Target, holo-[acyl-carrier-protein] synthase from Veillonella: MKLGIDIIEIERIQKAIERNNAFIERVYTPTEVSYCKGKGKHQYESFAGLYAAKEAFLKALGTGMRYGSWQEIQIDHDELGAPYITISGVFKNIFEQAGYSDVQVSISHCQNIAMAQVILSK

Starting binder, a nanobody (VHH): QVQLVESGGGLVQPGGSLRLSCAASGRDFSLLYMNWVRQPPGKGLEWVSGINYNSKYKTYADSVEGRFTIIRDNDKKMVYLQMTSLKTEDTAVYYCAKGDYPFDDPEFDYEGQGTQVTVSS

Structure prediction before any mutation:
């Protein structure tokens, strides 16, 4: 069982998105962009929460962003709105080779900060 | 461990073209996310372009989109930056770098000496 956690300032994410278009394309999938933009004035909380979830996953896996790409760690939501992670590409291979079979994520935020926790289990 | 060596820089006139090369060594190259970053004279490092291990995701800074193309060849362990319509603002030392760290401008994971590109009439 491995744990990862990440905290990020929502304003840092907002500024990165407003500064240039490449940040969104570099980090998020089209599905994630649609989800976050659908939140309207709360979109930056969602972008920050998804970024924190990807970072928390990477910390739990222990690889950093040397390999793969951010889009290979997609945050989806079930019918009740709960987040879950869909892994692909290089990160899926690393995850399976390490013997993990399950990944769980929780995302929370307050006014200024988003946080996510990820648990990898065999 | 991957080691990186840049080449292909030079002096070119505005509007010209140039292709930079990054030769990599090490067994993990075909799994790495790779970038080009640059350092203009008297300025800090800025990100130029990135490409994932299988070339499915290519991204570019707004200032170079439409003019630069990132290419990788995993069999030859090479990354290239094809530059066209060069501007004086493109003058910099260019480095290739490992990993996709969108917030870590001063902490880019590069090891080479870089290759100088000078765009001047």
């Amino acid at each position: 069982m491995k744990l990862g956690i990440d905290i990020i300032e929502i304003e840092r994410i907002q500024k990165a998105i407003e500064r240039n278009n490449a940040f969104i394309e570099r980090v998020y999938t089209p599905t994630e962009v649609s989800y976050c933009k659908g939140k309207g004035k709360h979109q930056y909380e969602s972008f920050a929460g998804l970024y924190a979830a990807k970072e928390a996953f990477l910390k739990a896996l222990g690889t950093g962003m040397r390999y793969g790409s951010w889009q290979e760690i997609q945050i989806d939501h079930d019918e009740l709105g709960a987040p879950y992670i869909t892994i692909s590409g290089v990160f899926k291979n690393i995850f399976e080779q390490a013997g993990y079979s399950d990944v769980q994520v929780s995302i929370s935020h307050c006014q200024n900060i988003a946080m996510a926790q990820v648990i990898l289990s065999k | 461990q991957v080691q990186l060596v840049e080449s292909g820089g030079g002096l070119v006139q505005p509007g010209g073209s140039l292709r930079l090369s990054c030769a990599a060594s090490g067994r993990d190259f075909s799994l790495l996310y790779m970038n080009w970053v640059r350092q203009p004279p008297g300025k800090g490092l800025e990100w130029v372009s990135g490409i994932n291990y299988n070339s499915k995701y290519k991204t570019y800074a707004d200032s170079v989109e439409g003019r630069f193309t990132i290419i990788r060849d995993n069999d030859k362990k090479m990354v290239y930056l094809q530059m066209t319509s060069l501007k004086t603002e493109d003058t910099a030392v260019y480095y290739c770098a490992k990993g996709d760290y969108p917030f870590d401008d001063p902490e880019f994971d590069y090891e080479g000496q870089g290759t100088q590109v000078t765009v001047s009439s």

The site comprised a helical face of the target and its M65–S69 loop. Binder F103 lay against target I8, R12, I13, A16, F23 and Y51, while binder P102 met target F23, V27 and W70. Binder L31, Y33 and D100 formed backbone hydrogen bonds with target G68, R66 and M65, respectively. Salt bridges joined binder D100 to target R26 and binder D109 to target R66.

All structures and binding effects described here were computed, and however reasonable they seem, none was measured. Numbering ran sequentially along each chain, without an antibody scheme. Each mutant was built from, and compared with, the best binder so far, called the incumbent.

The mutant L32->D with Y57->N ranked far worse than the starting design. Binder L32 had rested against target R66 and Y67, and binder Y57 against target Q71, but the mutant could not be placed reliably. Both substitutions removed nonpolar surface, and either may have been responsible. Neither was kept.

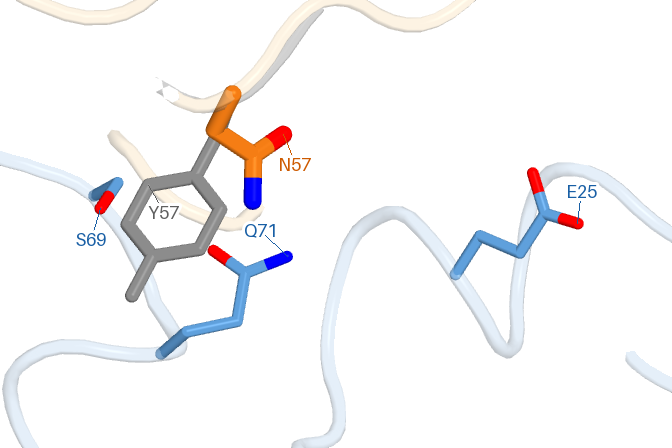
Y57->N overlaid on the incumbent's pose near target E25, S69 and Q71, with the old side chain gray, the new one orange and target residues blue. The close-ups each come from a single predicted structure, whose polar contacts are dashed; the text goes by what most predictions agree on, which may be fewer bonds.

Combining G99->I with D109->Y was expected to hurt severely. Binder G99 had grazed target M65 and R66, and binder D109 had paired with that arginine; no dependable complex emerged afterwards. A branched side chain may have crowded the target loop, while tyrosine could not replace the negative charge. The starting design remained the incumbent.

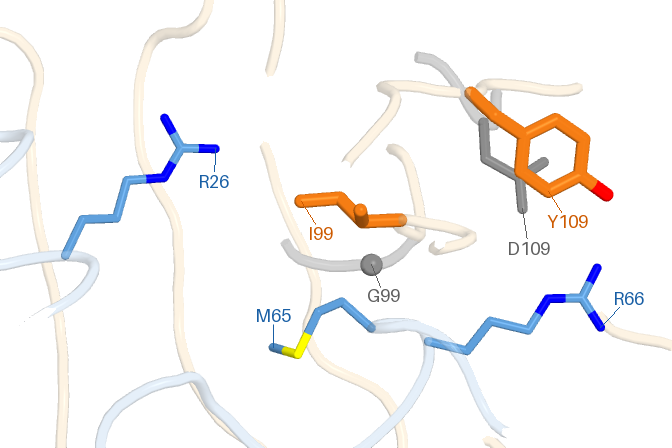
G99->I and D109->Y overlaid on the incumbent's pose, with target R26, M65 and R66.

With Y57->H and F108->Y, predicted affinity was higher. Binder H57 retained the contact with target Q71 and added a hydrogen bond to the backbone of target E25, whereas neither ring at binder position 108 touched the target consistently. Elsewhere, binder Y101 gained a backbone hydrogen bond to target R26, and binder D100 lost a bond to target W70. The histidine's new bond offered a plausible explanation, although the substitutions were not separated. Both were carried forward.

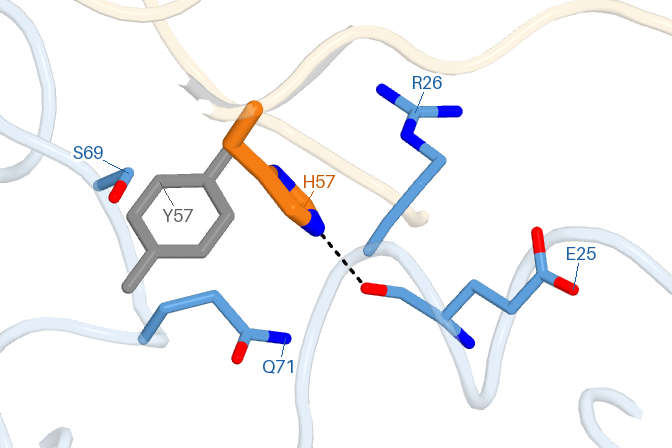
Y57->H with target E25, R26, S69 and Q71.

Y33->P together with Y53->F was computed to be highly unfavorable and was discarded. Binder Y33 had bonded to target R66 backbone to backbone, and binder Y53 had lain against target G89 and V90. The mutant's binding mode was uncertain. Proline lacks an amide hydrogen and restricts the main chain, so it may have disrupted the backbone pairing, though the lost hydroxyl at position 53 could also have mattered.

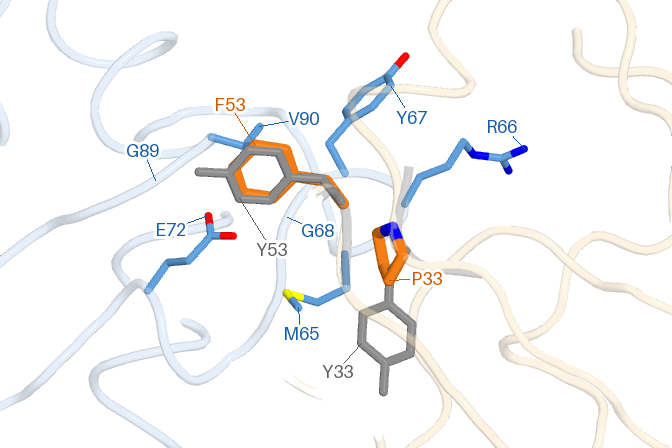
Y33->P and Y53->F overlaid on the incumbent's pose, with target M65–G68, E72, G89 and V90.

The single substitution Y101->N made the modelled interaction stronger and was retained. The tyrosine had contacted target M65 and made a backbone hydrogen bond to target R26, which the asparagine only brushed. However, binder Y33, N52 and Y53 gained contacts with target M65, S69 and G68, respectively. Removing the bulky ring perhaps let the binder settle more closely against the loop.

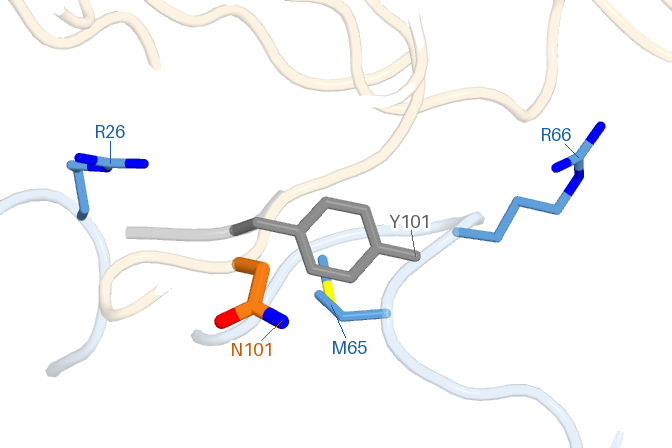
Y101->N with target R26, M65 and R66.

Predicted affinity was lower for Y33->E with D100->V, so the incumbent stood. Binder position 33 gave up its hold on target M65 and R66 for a glancing contact with target R26. Binder D100 had formed a salt bridge with target R26 and hydrogen bonds with target M65 and W70, whereas valine made only a backbone hydrogen bond to R26. The salt bridge from binder D109 to target R66 also disappeared. Erosion of this polar network probably explained the decline.

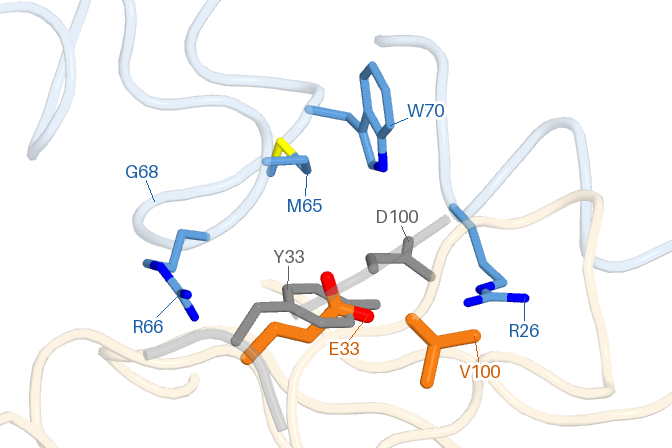
Y33->E and D100->V with target R26, M65, R66, G68 and W70.

The pair N52->S and K58->I ranked better and became the incumbent. Binder N52 had leaned on target S69, but serine only skimmed target G68 and S69. Binder position 58 made no lasting contact before or after, and binder H57 lost its hydrogen bond to target E25 and its contact with target R26. The contacts did not explain the improvement.

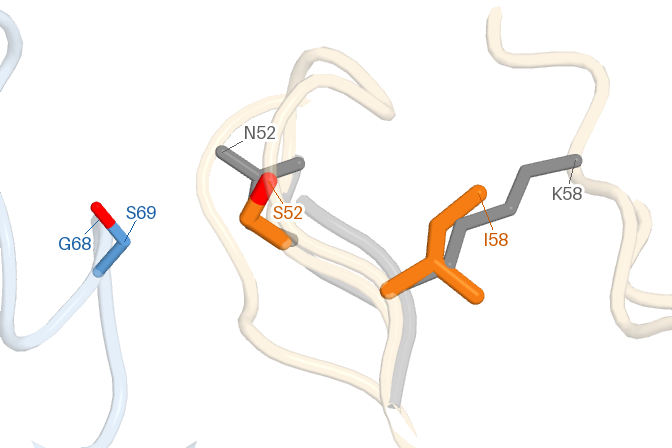
N52->S and K58->I with target G68 and S69.

After L32->F and H57->F, the modelled interaction became much weaker, and the mutant was dropped. Binder F32 reached target R66 as well as the Y67 that leucine had touched, while binder position 57 stayed against target Q71. Binder D28 lost its hydrogen bond and packing with target Y67. The larger residue at position 32 may have disturbed the local fit, or position 57 may have needed histidine's polarity.

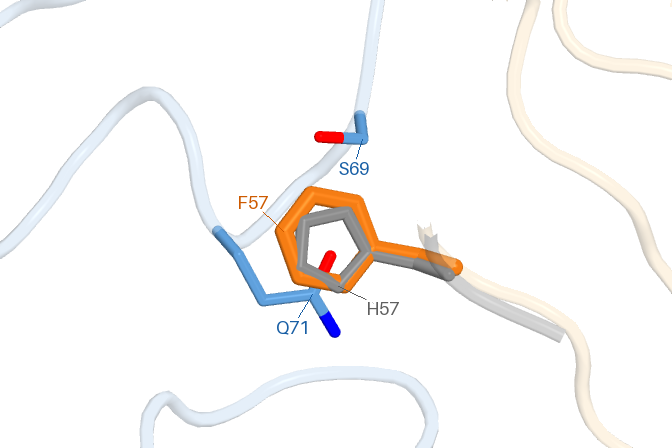
H57->F with target S69 and Q71.

L31->Y with D100->R was expected to hurt greatly and was not kept. Binder L31 had engaged target Y67 and G68, and binder D100 had engaged target R26, M65 and W70. No reliable arrangement was found for the mutant. Placing a positive charge beside target R26 was a likely cause, although added bulk at binder position 31 could have contributed.

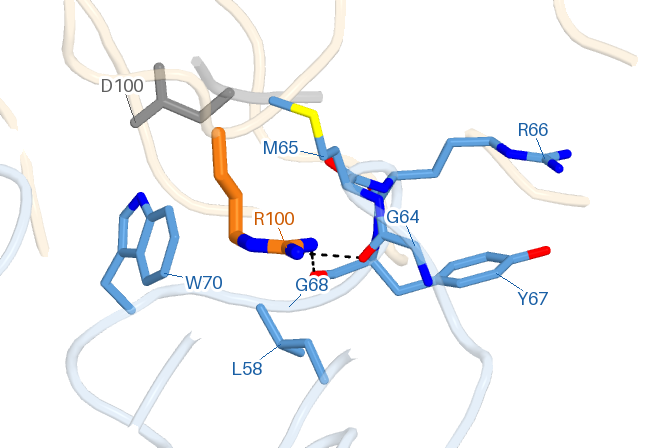
D100->R with target L58, G64–G68 and W70.

The mutant carrying L31->M and L32->Y ranked far worse, leaving the incumbent in place. Methionine preserved leucine's contact with target Y67 and backbone bond to target G68. Binder Y32, like F32 earlier, extended from target Y67 to R66, and binder D28 again let go of Y67. The repetition suggested that aromatic rings fitted position 32 poorly, though neither was tested alone.

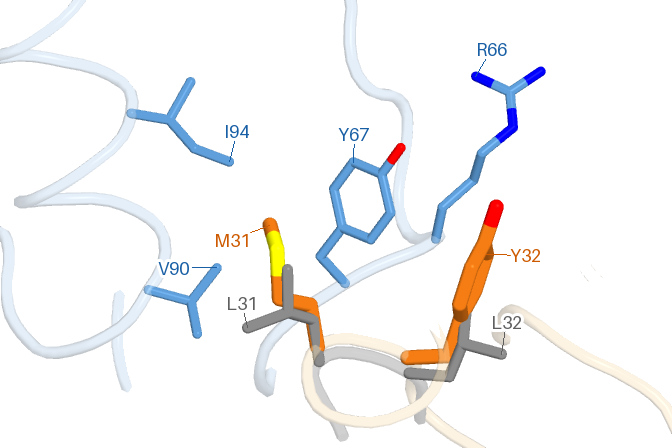
L31->M and L32->Y with target R66, Y67, V90 and I94.

L31->I with Y53->N was computed to be favorable, and both were adopted. Isoleucine maintained the interactions with target Y67 and G68 and also reached target V90. Asparagine still touched target G68 but surrendered tyrosine's contacts with target E72 and V90, including a hydrogen bond to E72. The β-branched isoleucine may have covered this hydrophobic patch more snugly. Binder D28 lost target Y67 here too, so that loss alone was unlikely to explain the earlier declines.

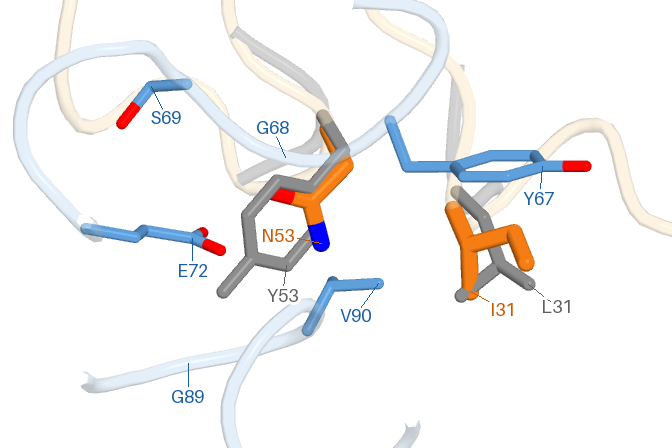
L31->I and Y53->N with target Y67–S69, E72, G89 and V90.

Y108->N alone gave much lower predicted affinity and was rejected. In the incumbent, binder Y108 had by now formed a hydrogen bond to target R26, whereas the mutant had no well-defined placement. Asparagine, although polar, was presumably too short to stand in for tyrosine, whose ring may also have supported the binder's own loop.

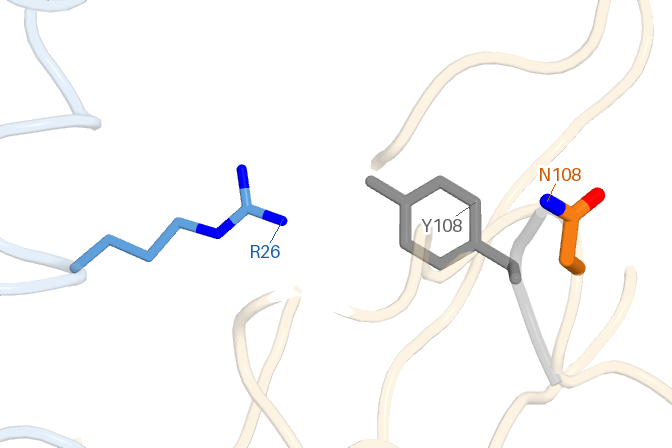
Y108->N overlaid on the incumbent's pose, with target R26.

F103->R left the modelled interaction far weaker and was set aside. The phenyl ring had nestled among target I8, R12, I13, A16, F23 and Y51, and with arginine the binder's position became uncertain. A flexible cation probably suited neither this largely hydrophobic pocket nor the charge of target R12.

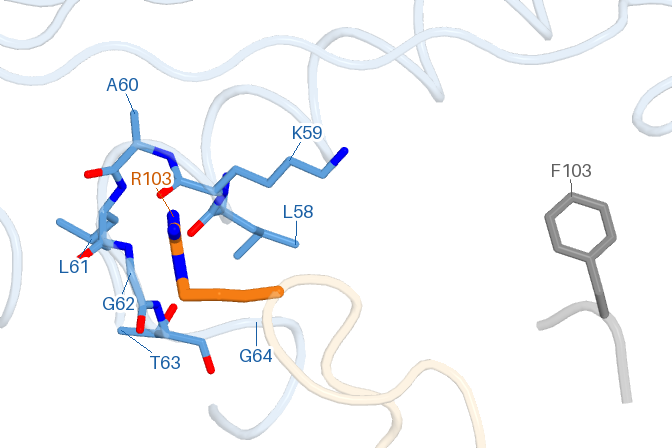
F103->R overlaid on the incumbent's pose, with target L58–G64.

F103->P was computed to be strongly unfavorable, and the incumbent was unchanged. No trustworthy complex replaced the one in which phenylalanine had filled the pocket. Nonpolar character alone thus appeared insufficient: proline offered much less surface and may have distorted the binder loop.

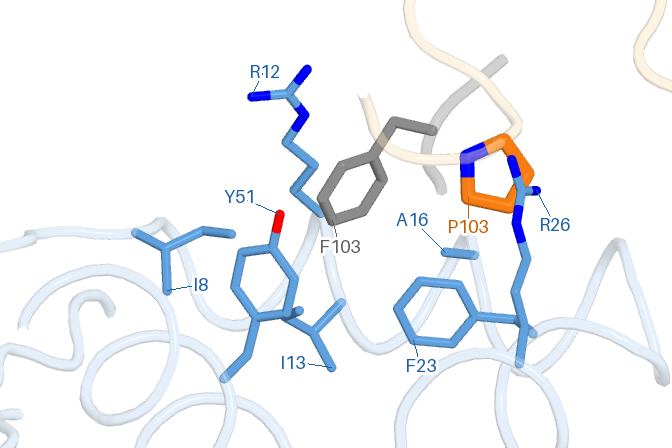
F103->P overlaid on the incumbent's pose, with target I8, R12, I13, A16, F23, R26 and Y51.

The reversions I31->L and H57->Y together ranked worse and were not retained. Leucine held on to target Y67 and G68 but lost target V90, while tyrosine touched target S69 and Q71 as histidine had. Binder P102 also lost contact with target R26. Reduced packing may have been the cause, but the share of each substitution was unresolved.

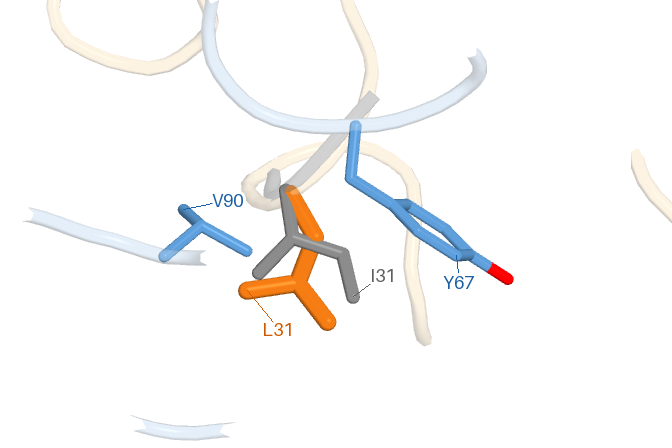
I31->L with target Y67 and V90.

The best design overall carried L31->I, N52->S, Y53->N, Y57->H, K58->I, Y101->N and F108->Y. It ranked far better than the start, and its interface was predicted with confidence.

Final binder: QVQLVESGGGLVQPGGSLRLSCAASGRDFSILYMNWVRQPPGKGLEWVSGISNNSKHITYADSVEGRFTIIRDNDKKMVYLQMTSLKTEDTAVYYCAKGDNPFDDPEYDYEGQGTQVTVSS

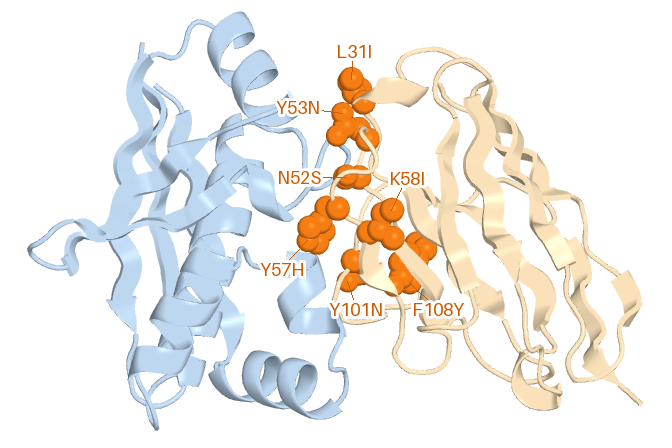
The final complex, with the target pale blue, the binder pale orange and side chains that differ from the start as orange spheres.

Taken together, the predictions favored a binder with aromatic F103 in the hydrophobic pocket, P102 packed alongside, and acidic D100 and the long, hydrogen-bonding Y108 both facing target R26. Along the target loop, they favored backbone pairing through binder positions 31, 33 and 100, aliphatic I31 and L32 against target Y67, and asparagine over bulky tyrosine at binder position 101. Binder I31, S52, N53, H57 and I58 were supported only as parts of pairs. The predictions argued directly against arginine or proline at binder position 103 and asparagine at 108. Less specifically, the double mutants argued against aromatic or acidic residues at 32, proline or glutamate at 33, bulk at 99 combined with loss of the acid at 109, and removing or reversing the charge at 100.